Mutating a minibinder against ribosomal protein uS2

The target was the bacterial small ribosomal subunit protein uS2.

Target sequence: MATIISMKALLESGVHFGHRTNKWNPSMKPYIFTERNGIHIIDLQQTVKALTAAYNLVRDTVQNGGSVMFVGTKRQAQETIRDEAIRCGMPYVTERWLGGMLTNWSTINKRIQELDRLERMHETGEITRLTKKEGLIIDREIKRLETRLSGVRKMKNVPDLLFIVDVGRESTAVHEANLKNIPILAMVDTNCDPSGVDYVIPCNDDAIRAIKLVVGKIADAVLEGKGMRKDEDMEKELAAESAAAAPRPAPARPRLTVDAEMEEGDLLGESTIAKLAAKDETDSEAEA

Starting binder sequence: GSLSEAEEFKLYERLFGELLKKIVKTYKELKKKGKSEKEIQKEIEKVIDKFEEEERKKYNGPDAEEKEDILDVVSFYLREMSKNGQLEELYQ

A model of the two together, with the target as the first chain:
């Protein structure tokens, strides 16, 4: 059986270590393997199944041109979320979820444009025409906006899928995604409410190793989906070039004496077609 | 108790990692000697029992009971996994 992730990596990361039973959410009962000495152990077989399904979901979403937003404002998750989202080229939120990020994207996009405008004031020298106090205020605003918006600056539209590390912490993101009918993939520990999450990965959400393992695999799925999409685009371009270069059969020439000439015309086109095909192969890495 | 959640996880991680390594080592050595799966399982059980004994000797402070709870969870889980064949991937 081919698996996305090894049992060894899962066991060493501690994804299965839950919380004391007095902190549990009863809706997590189906994901619990056992309880012992007041501590829940998450069913690792379900975690493997869920992570495999999540990998395929993310890969397929990206292959079809969709985007995945990585969300994790918990201190243990911030660096991993940022680094992995950058590695796979997806938007992320690590500092603070801004209200309206999904439900009022047009307003958030205007704030991104304002950040761009303020940064241009330094590039053009307009900042030197302001008082010292005005310049300091602008610099503070640039810093504030950059801190909050860095992960979404290149985002053109709301994402097609949200990936969330800690649903208890990110309740606003969960709410907005549900209002916009954006599916949610999330790491859900035994003390969290899985309602409102479309794709639950039952696992520990506090351990840095567990977060790195799961987030890293989701980013790998993104990269695989991008690779598959790039290969499909390349095949379409080659097929279009071959179709364009192919000699068209003459419409109904049986009343003409050119039958032998039509069959031998294949020889004339081969070196010319190779030259034309070679000219159009410069565009293979345009989109990320 | 006196252990924070972070301290409980750190202890769990250490105990789980150390005991898992001992179990895998024991399996590989005895498999190389041609021992049956039943014989290997009995020796794994002894390794777990000995590990528990050695770790309990270290637990003397006000948090000893909490540490013993974590040790018991680790030992129980790895014992069950070894019985159920869930460690086979690690044995290679």
């Amino acid at each position: 059986m081919a698996t996305i992730i090894s049992m060894k990596a899962l066991l060493e990361s501690g994804v299965h270590f839950g919380h004391r039973t007095n902190k549990w959410n009863p809706s997590m009962k189906p994901y619990i393997f056992t309880e012992r000495n007041g501590i829940h152990i998450i069913d690792l077989q379900q975690t493997v199944k869920a992570l495999t399904a999540a990998y395929n979901l993310v890969r397929d979403t990206v292959q079809n041109g969709g985007s995945v937003m990585f969300v994790g404002t918990k201190r243990q998750a911030q660096e991993t979320i940022r680094d992995e989202a950058i590695r796979c080229g997806m938007p992320y939120v690590t500092e603070r979820w801004l209200g309206g990020m999904l439900t009022n994207w047009s307003t958030i996009n205007k704030r991104i444009q304002e950040l761009d405008r303020l940064e241009r004031m330094h590039e053009t020298g307009e900042i030197t025409r302001l008082t010292k106090k005005e310049g300091l205020i602008i610099d503070r605003e640039i810093k504030r906006l950059e801190t909050r918006l860095s992960g979404v600056r290149k985002m053109k539209n709301v994402p097609d899928l949200l990936f969330i590390v800690d649903v208890g912490r990110e309740s606003t993101a969960v709410h907005e995604a549900n209002l916009k009918n954006i599916p949610i993939l999330a790491m859900v520990d035994t003390n969290c409410d899985p309602s409102g999450v479309d794709y639950v990965i039952p696992c520990n959400d506090d351990a840095i190793r567990a977060i790195k393992l799961v987030v890293g695999k989701i980013a790998d799925a993104v990269l695989e989906g991008k690779g598959m999409r790039k290969d499909e685009d390349m095949e379409k371009e080659l097929a279009a070039e071959s179709a364009a270069a192919a000699p068209r059969p003459a419409p109904a020439r049986p009343r003409l004496t050119v039958d032998a000439e039509m069959e031998e015309g294949d020889l004339l086109g081969e070196s010319t077609i190779a030259k034309l095909a070679a000219k159009d192969e410069t565009d293979s890495e345009a989109e990320a | 108790g006196s252990l924070s959640e972070a301290e409980e996880f750190k202890l769990y991680e250490r105990l789980f990692g150390e005991l898992l390594k001992k179990i895998v080592k024991t399996y590989k050595e005895l498999k190389k000697k041609g021992k049956s799966e039943k014989e290997i399982q009995k020796e794994i059980e002894k390794v777990i029992d000995k590990f528990e004994e050695e770790e309990r000797k270290k637990y003397n402070g006000p948090d000893a009971e909490e540490k013993e709870d974590i040790l018991d969870v680790v030992s129980f889980y790895l014992r069950e996994m070894s019985k159920n064949g869930q460690l086979e991937e690690l044995y290679q």

All structures and binding effects described here were computed rather than measured.

Trial 1 introduced E8Q/F9W in the binder's first helix, together with I70T in its third. The starting design had no reliable placement on the target, so the old residues had no assignable contacts. The model suggested that the mutations loosened binding relative to the parent sequence, meaning the best design so far. The variant also lacked a clear placement, leaving the decline unexplained.

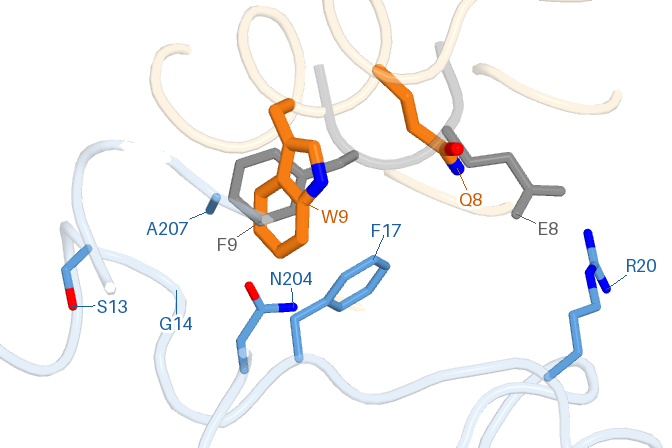
Binder mutations F9W/E8Q near target Phe17 and Arg20, with old side chains gray, new ones orange and target residues blue. In every panel, a dashed line is a polar contact in that particular model; the text follows the consensus of the predictions, so the two can differ.

Trial 2 made E5P/E13D in helix 1 and L87K in helix 4, again at positions without known partners. The variant was predicted to bind about as well as the parent sequence. No definite interface emerged, and the mutations were dropped.

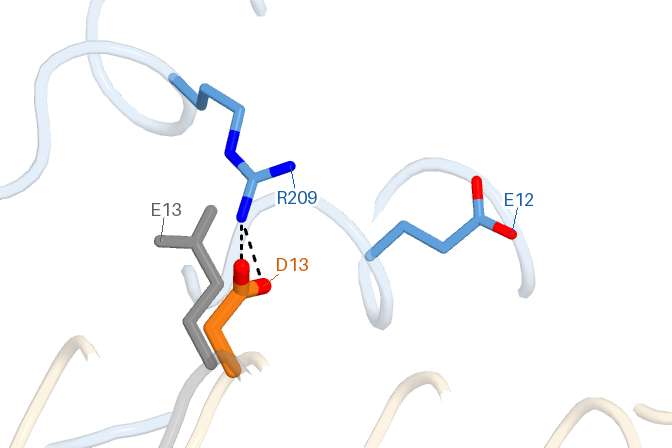
E13D near target Glu12 and Arg209.

Trial 3 spread E8K/A64F/E89L over helices 1, 3 and 4 of the same unplaced binder. According to the model, the set likely diminished binding. With the complex still uncertain, no contact could account for this.

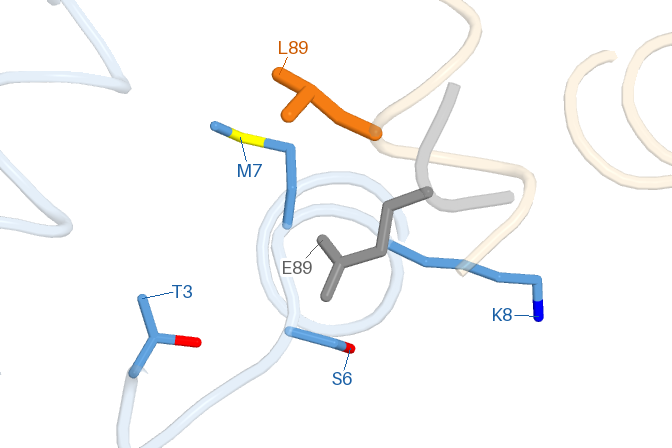
E89L near target Met7 and Lys8.

Trial 4 placed E5P/E13H/G17Q in helix 1, where the old residues had no established contacts. These mutations were predicted to boost affinity, and the variant became the parent sequence. The binder now had a defined placement. His13 hydrogen-bonded to the backbone of target Glu12 and lay against target Arg209, while Gln17 hydrogen-bonded to the backbone of target Leu11 and rested on target Glu12. Pro5 made no lasting contact. The new polar side chains plausibly anchored the helix, although no mutation was tested alone.

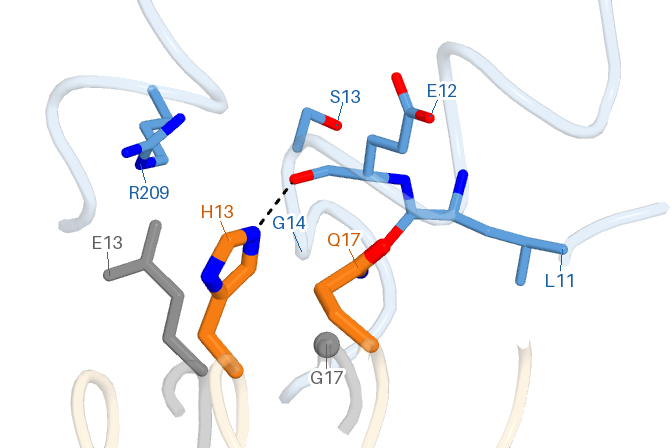
E13H/G17Q beside target Leu11, Glu12 and Arg209.

Trial 5 tested A6E at a helix 1 position with no persistent target contact. Computed affinity held steady, and the parent sequence was kept. Glu6 found no partner either, which probably explained its neutrality, although binder Asp69 gained a salt bridge with target Arg20.

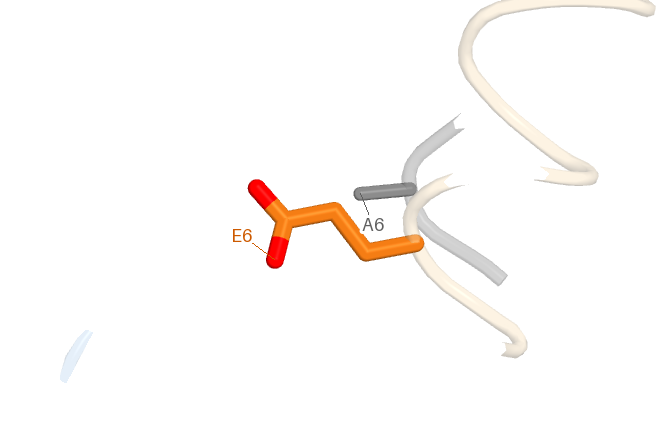
A6E, with no target residue close enough to draw.

Trial 6 combined E8P/Q17F/V73T. Binder Glu8 had formed a salt bridge with target Arg20, Gln17 had bonded to the backbone of target Leu11, and Val73, in helix 3, had nestled against target Arg36, Ile39 and Ile41. The combination was expected to weaken binding greatly. The model could no longer place the binder. Losing two polar side chains, putting proline in a helix and adding a hydroxyl to a largely nonpolar contact could each have contributed.

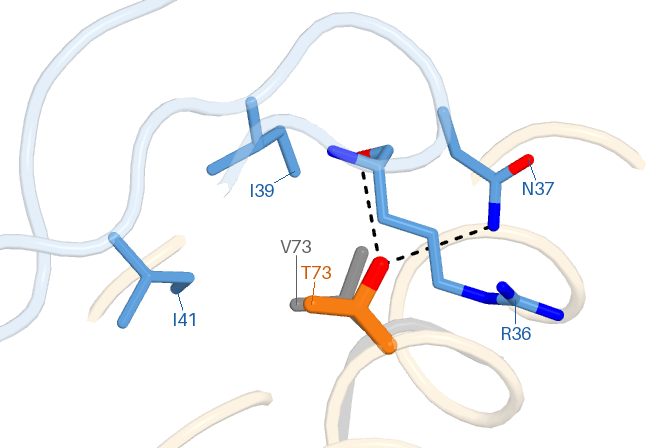
V73T near target Arg36, Ile39 and Ile41.

Trial 7 changed that same valine alone, with V73S. The model suggested looser binding than for the parent sequence. Again no dependable complex formed. Serine was probably too small and polar to cover the two target isoleucines.

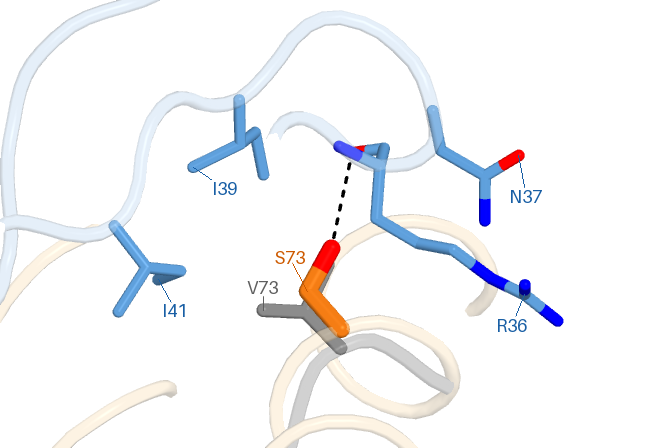
V73S near target Arg36, Ile39 and Ile41.

Trial 8 made E80P in helix 3, where the glutamate only grazed target Phe33. The variant was predicted to be a worse binder than the parent sequence, and its placement became uncertain. Since little direct contact was at stake, proline, which lacks a backbone amide hydrogen, may have distorted the helix carrying Val73 and Tyr77.

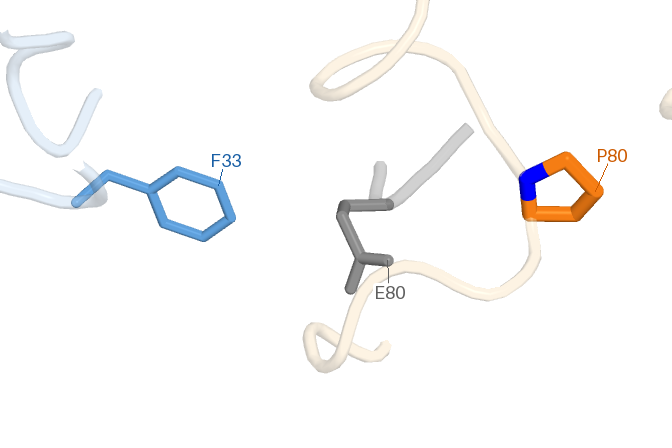
E80P near target Phe33, with the variant laid onto the parent's pose.

Trial 9 introduced L20D in helix 1, replacing a leucine with no regular target partner. By the model's account, this likely enhanced binding, and it was carried forward. Asp20 formed a salt bridge with target Lys8, a plausible source of the gain. The binder also shifted. Its Tyr12 left target Ile41, met Gly14 and hydrogen-bonded to the Leu11 backbone, while the bridge from binder Glu8 to target Arg20 was lost.

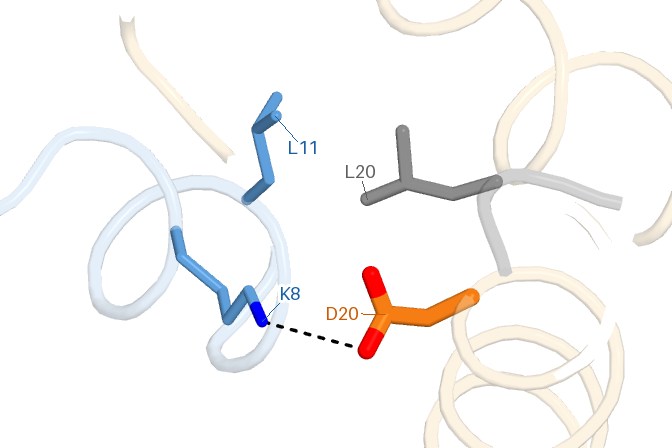
L20D beside target Lys8 and Leu11.

Trial 10 tested Y77W in helix 3. Tyr77 had sat among target Leu11, His16, Ile41 and Leu44, hydrogen-bonding to the backbones of Ile42 and Leu44. Tryptophan was predicted to reduce affinity sharply. No credible placement remained, suggesting that the larger ring fitted poorly and could not replace the bonds attributable to the tyrosine hydroxyl.

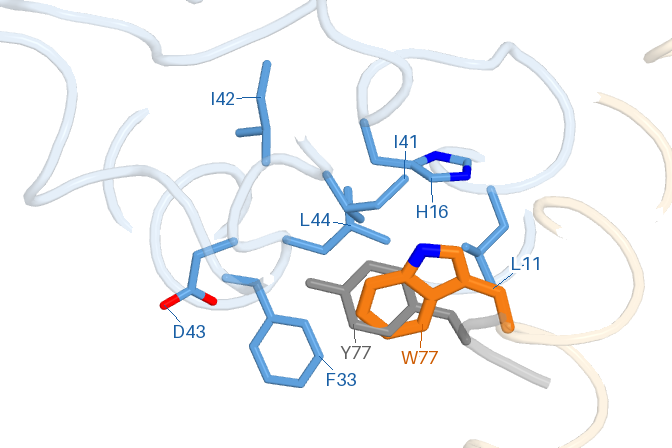
Y77W among target Leu11, His16, Ile41, Ile42 and Leu44.

Trial 11 altered three aromatic residues of helix 1 with F9S/Y12K/F16Y. Phe9 had touched target Phe17 and Ala207. Tyr12 had contacted target Glu12, Gly14 and Phe17 and hydrogen-bonded to Leu11 and His16, while Phe16 had leaned on target Lys8, Leu11 and Glu12. Computed affinity declined steeply, and the interface lost its definition. Removing the well-connected Tyr12 was a plausible cause, but its effect was not isolated.

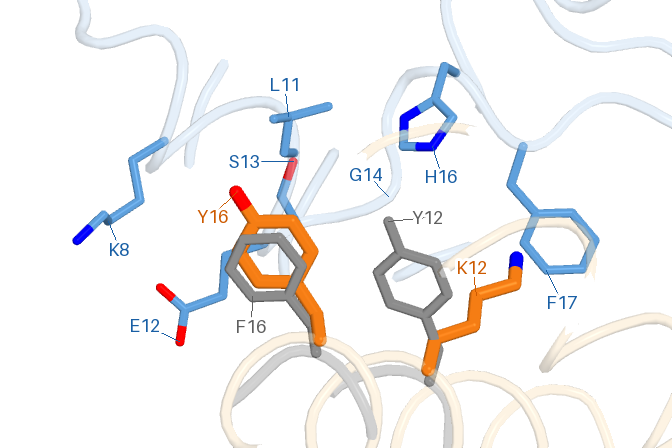
Y12K/F16Y near target Leu11, Glu12 and His16, with the variant laid onto the parent's pose.

Trial 12 made F9D alone, replacing the ring that lay against target Phe17 and Ala207. The mutation was expected to improve binding and joined the parent sequence. Asp9 formed a salt bridge with target Arg209 and a hydrogen bond to its backbone. A carboxylate able to engage both apparently outweighed the lost nonpolar contact.

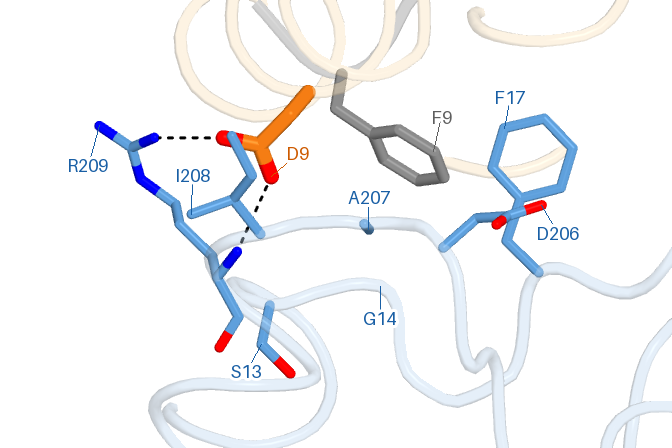
F9D near target Phe17, Ala207 and Arg209.

Trial 13 combined D69N/V73M in helix 3 with Q92D at the binder's C terminus. Asp69 had paired with target Arg20 and touched Ile39. Val73 by then contacted target Phe17, with a hydrogen bond from its own backbone to His16, and Gln92 had no stable partner. The modeled complex suggested tighter binding, and all three mutations were retained. Met73 kept the valine's contacts and also reached target Ile39 and Ile41. Asn69 stayed on Ile39 without the salt bridge, and Asp92 remained unengaged. Elsewhere, binder Asp72 gained a salt bridge with target Arg36, although binder Arg56 came near that same positive charge and Tyr12 lost its bond to target His16. Methionine's longer nonpolar reach may have helped, but credit belonged to the set.

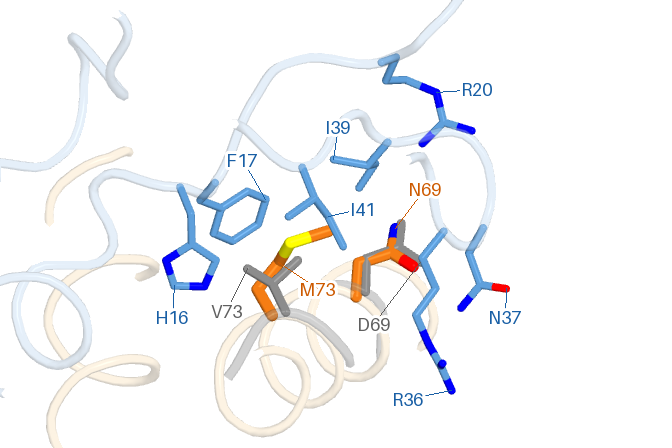
V73M/D69N near target Phe17, Arg20, Ile39 and Ile41.

Trial 14 made A6E/N84K/Y91L. Binder Ala6 had brushed target Ile208, Asn84 in helix 3 had no consistent contact, and Tyr91 in helix 4 had skimmed target Lys8. The variant was predicted to bind far worse than the parent sequence. Lys84 only just reached target Phe33, and the other two new residues had no steady partners. Despite some gains elsewhere, binder Asp9 and His13 each lost a hydrogen bond to target Arg209, and Pro5 left target Gln76. Weaker anchoring of helix 1 may have mattered, but the mutated residues' own contacts did not explain so large a decline.

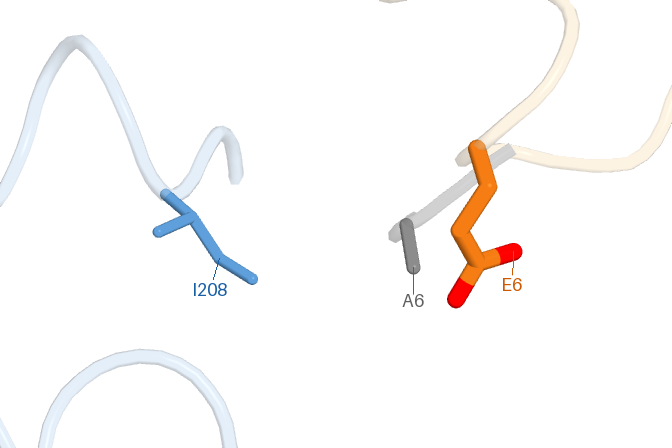
A6E near target Ile208.

The best design was therefore that of trial 13, carrying E5P/F9D/E13H/G17Q/L20D/D69N/V73M/Q92D. It had a confidently modeled interface and was predicted to bind far better than the starting design.

Final binder sequence: GSLSPAEEDKLYHRLFQELDKKIVKTYKELKKKGKSEKEIQKEIEKVIDKFEEEERKKYNGPDAEEKENILDMVSFYLREMSKNGQLEELYD

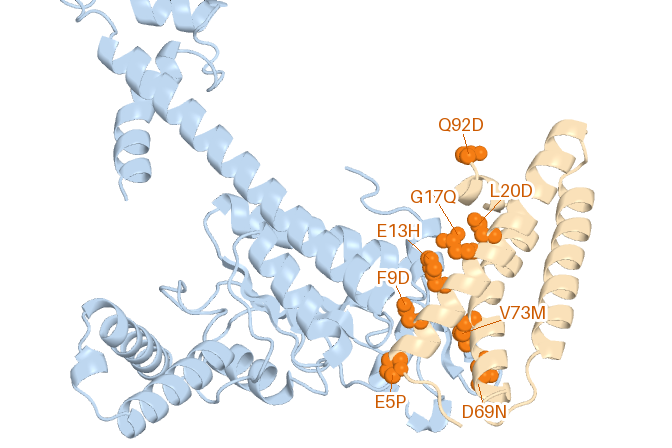
The final complex, with the target pale blue, the binder pale orange and side chains that differ from the start as orange spheres.

Overall, the predictions favored a nonpolar core bordered by matched charges. In binder helix 3, they favored tyrosine at position 77, which combined packing with backbone hydrogen bonds, and a hydrophobic side chain such as methionine at 73 to cover target Phe17, Ile39 and Ile41. Binder Phe76 extended this surface to target Phe33, and Met81 and Leu90 covered target Met7. In helix 1, the favored design set aromatic Tyr12 and Phe16 against target Leu11 and Glu12, with hydrogen-bonding His13 and Gln17 alongside. Aspartates at binder positions 9, 20 and 72 met target Arg209, Lys8 and Arg36, respectively. The predictions disfavored serine at 73, tryptophan at 77 and proline at 80, as well as combinations that replaced Tyr12 or loosened the hold on target Arg209.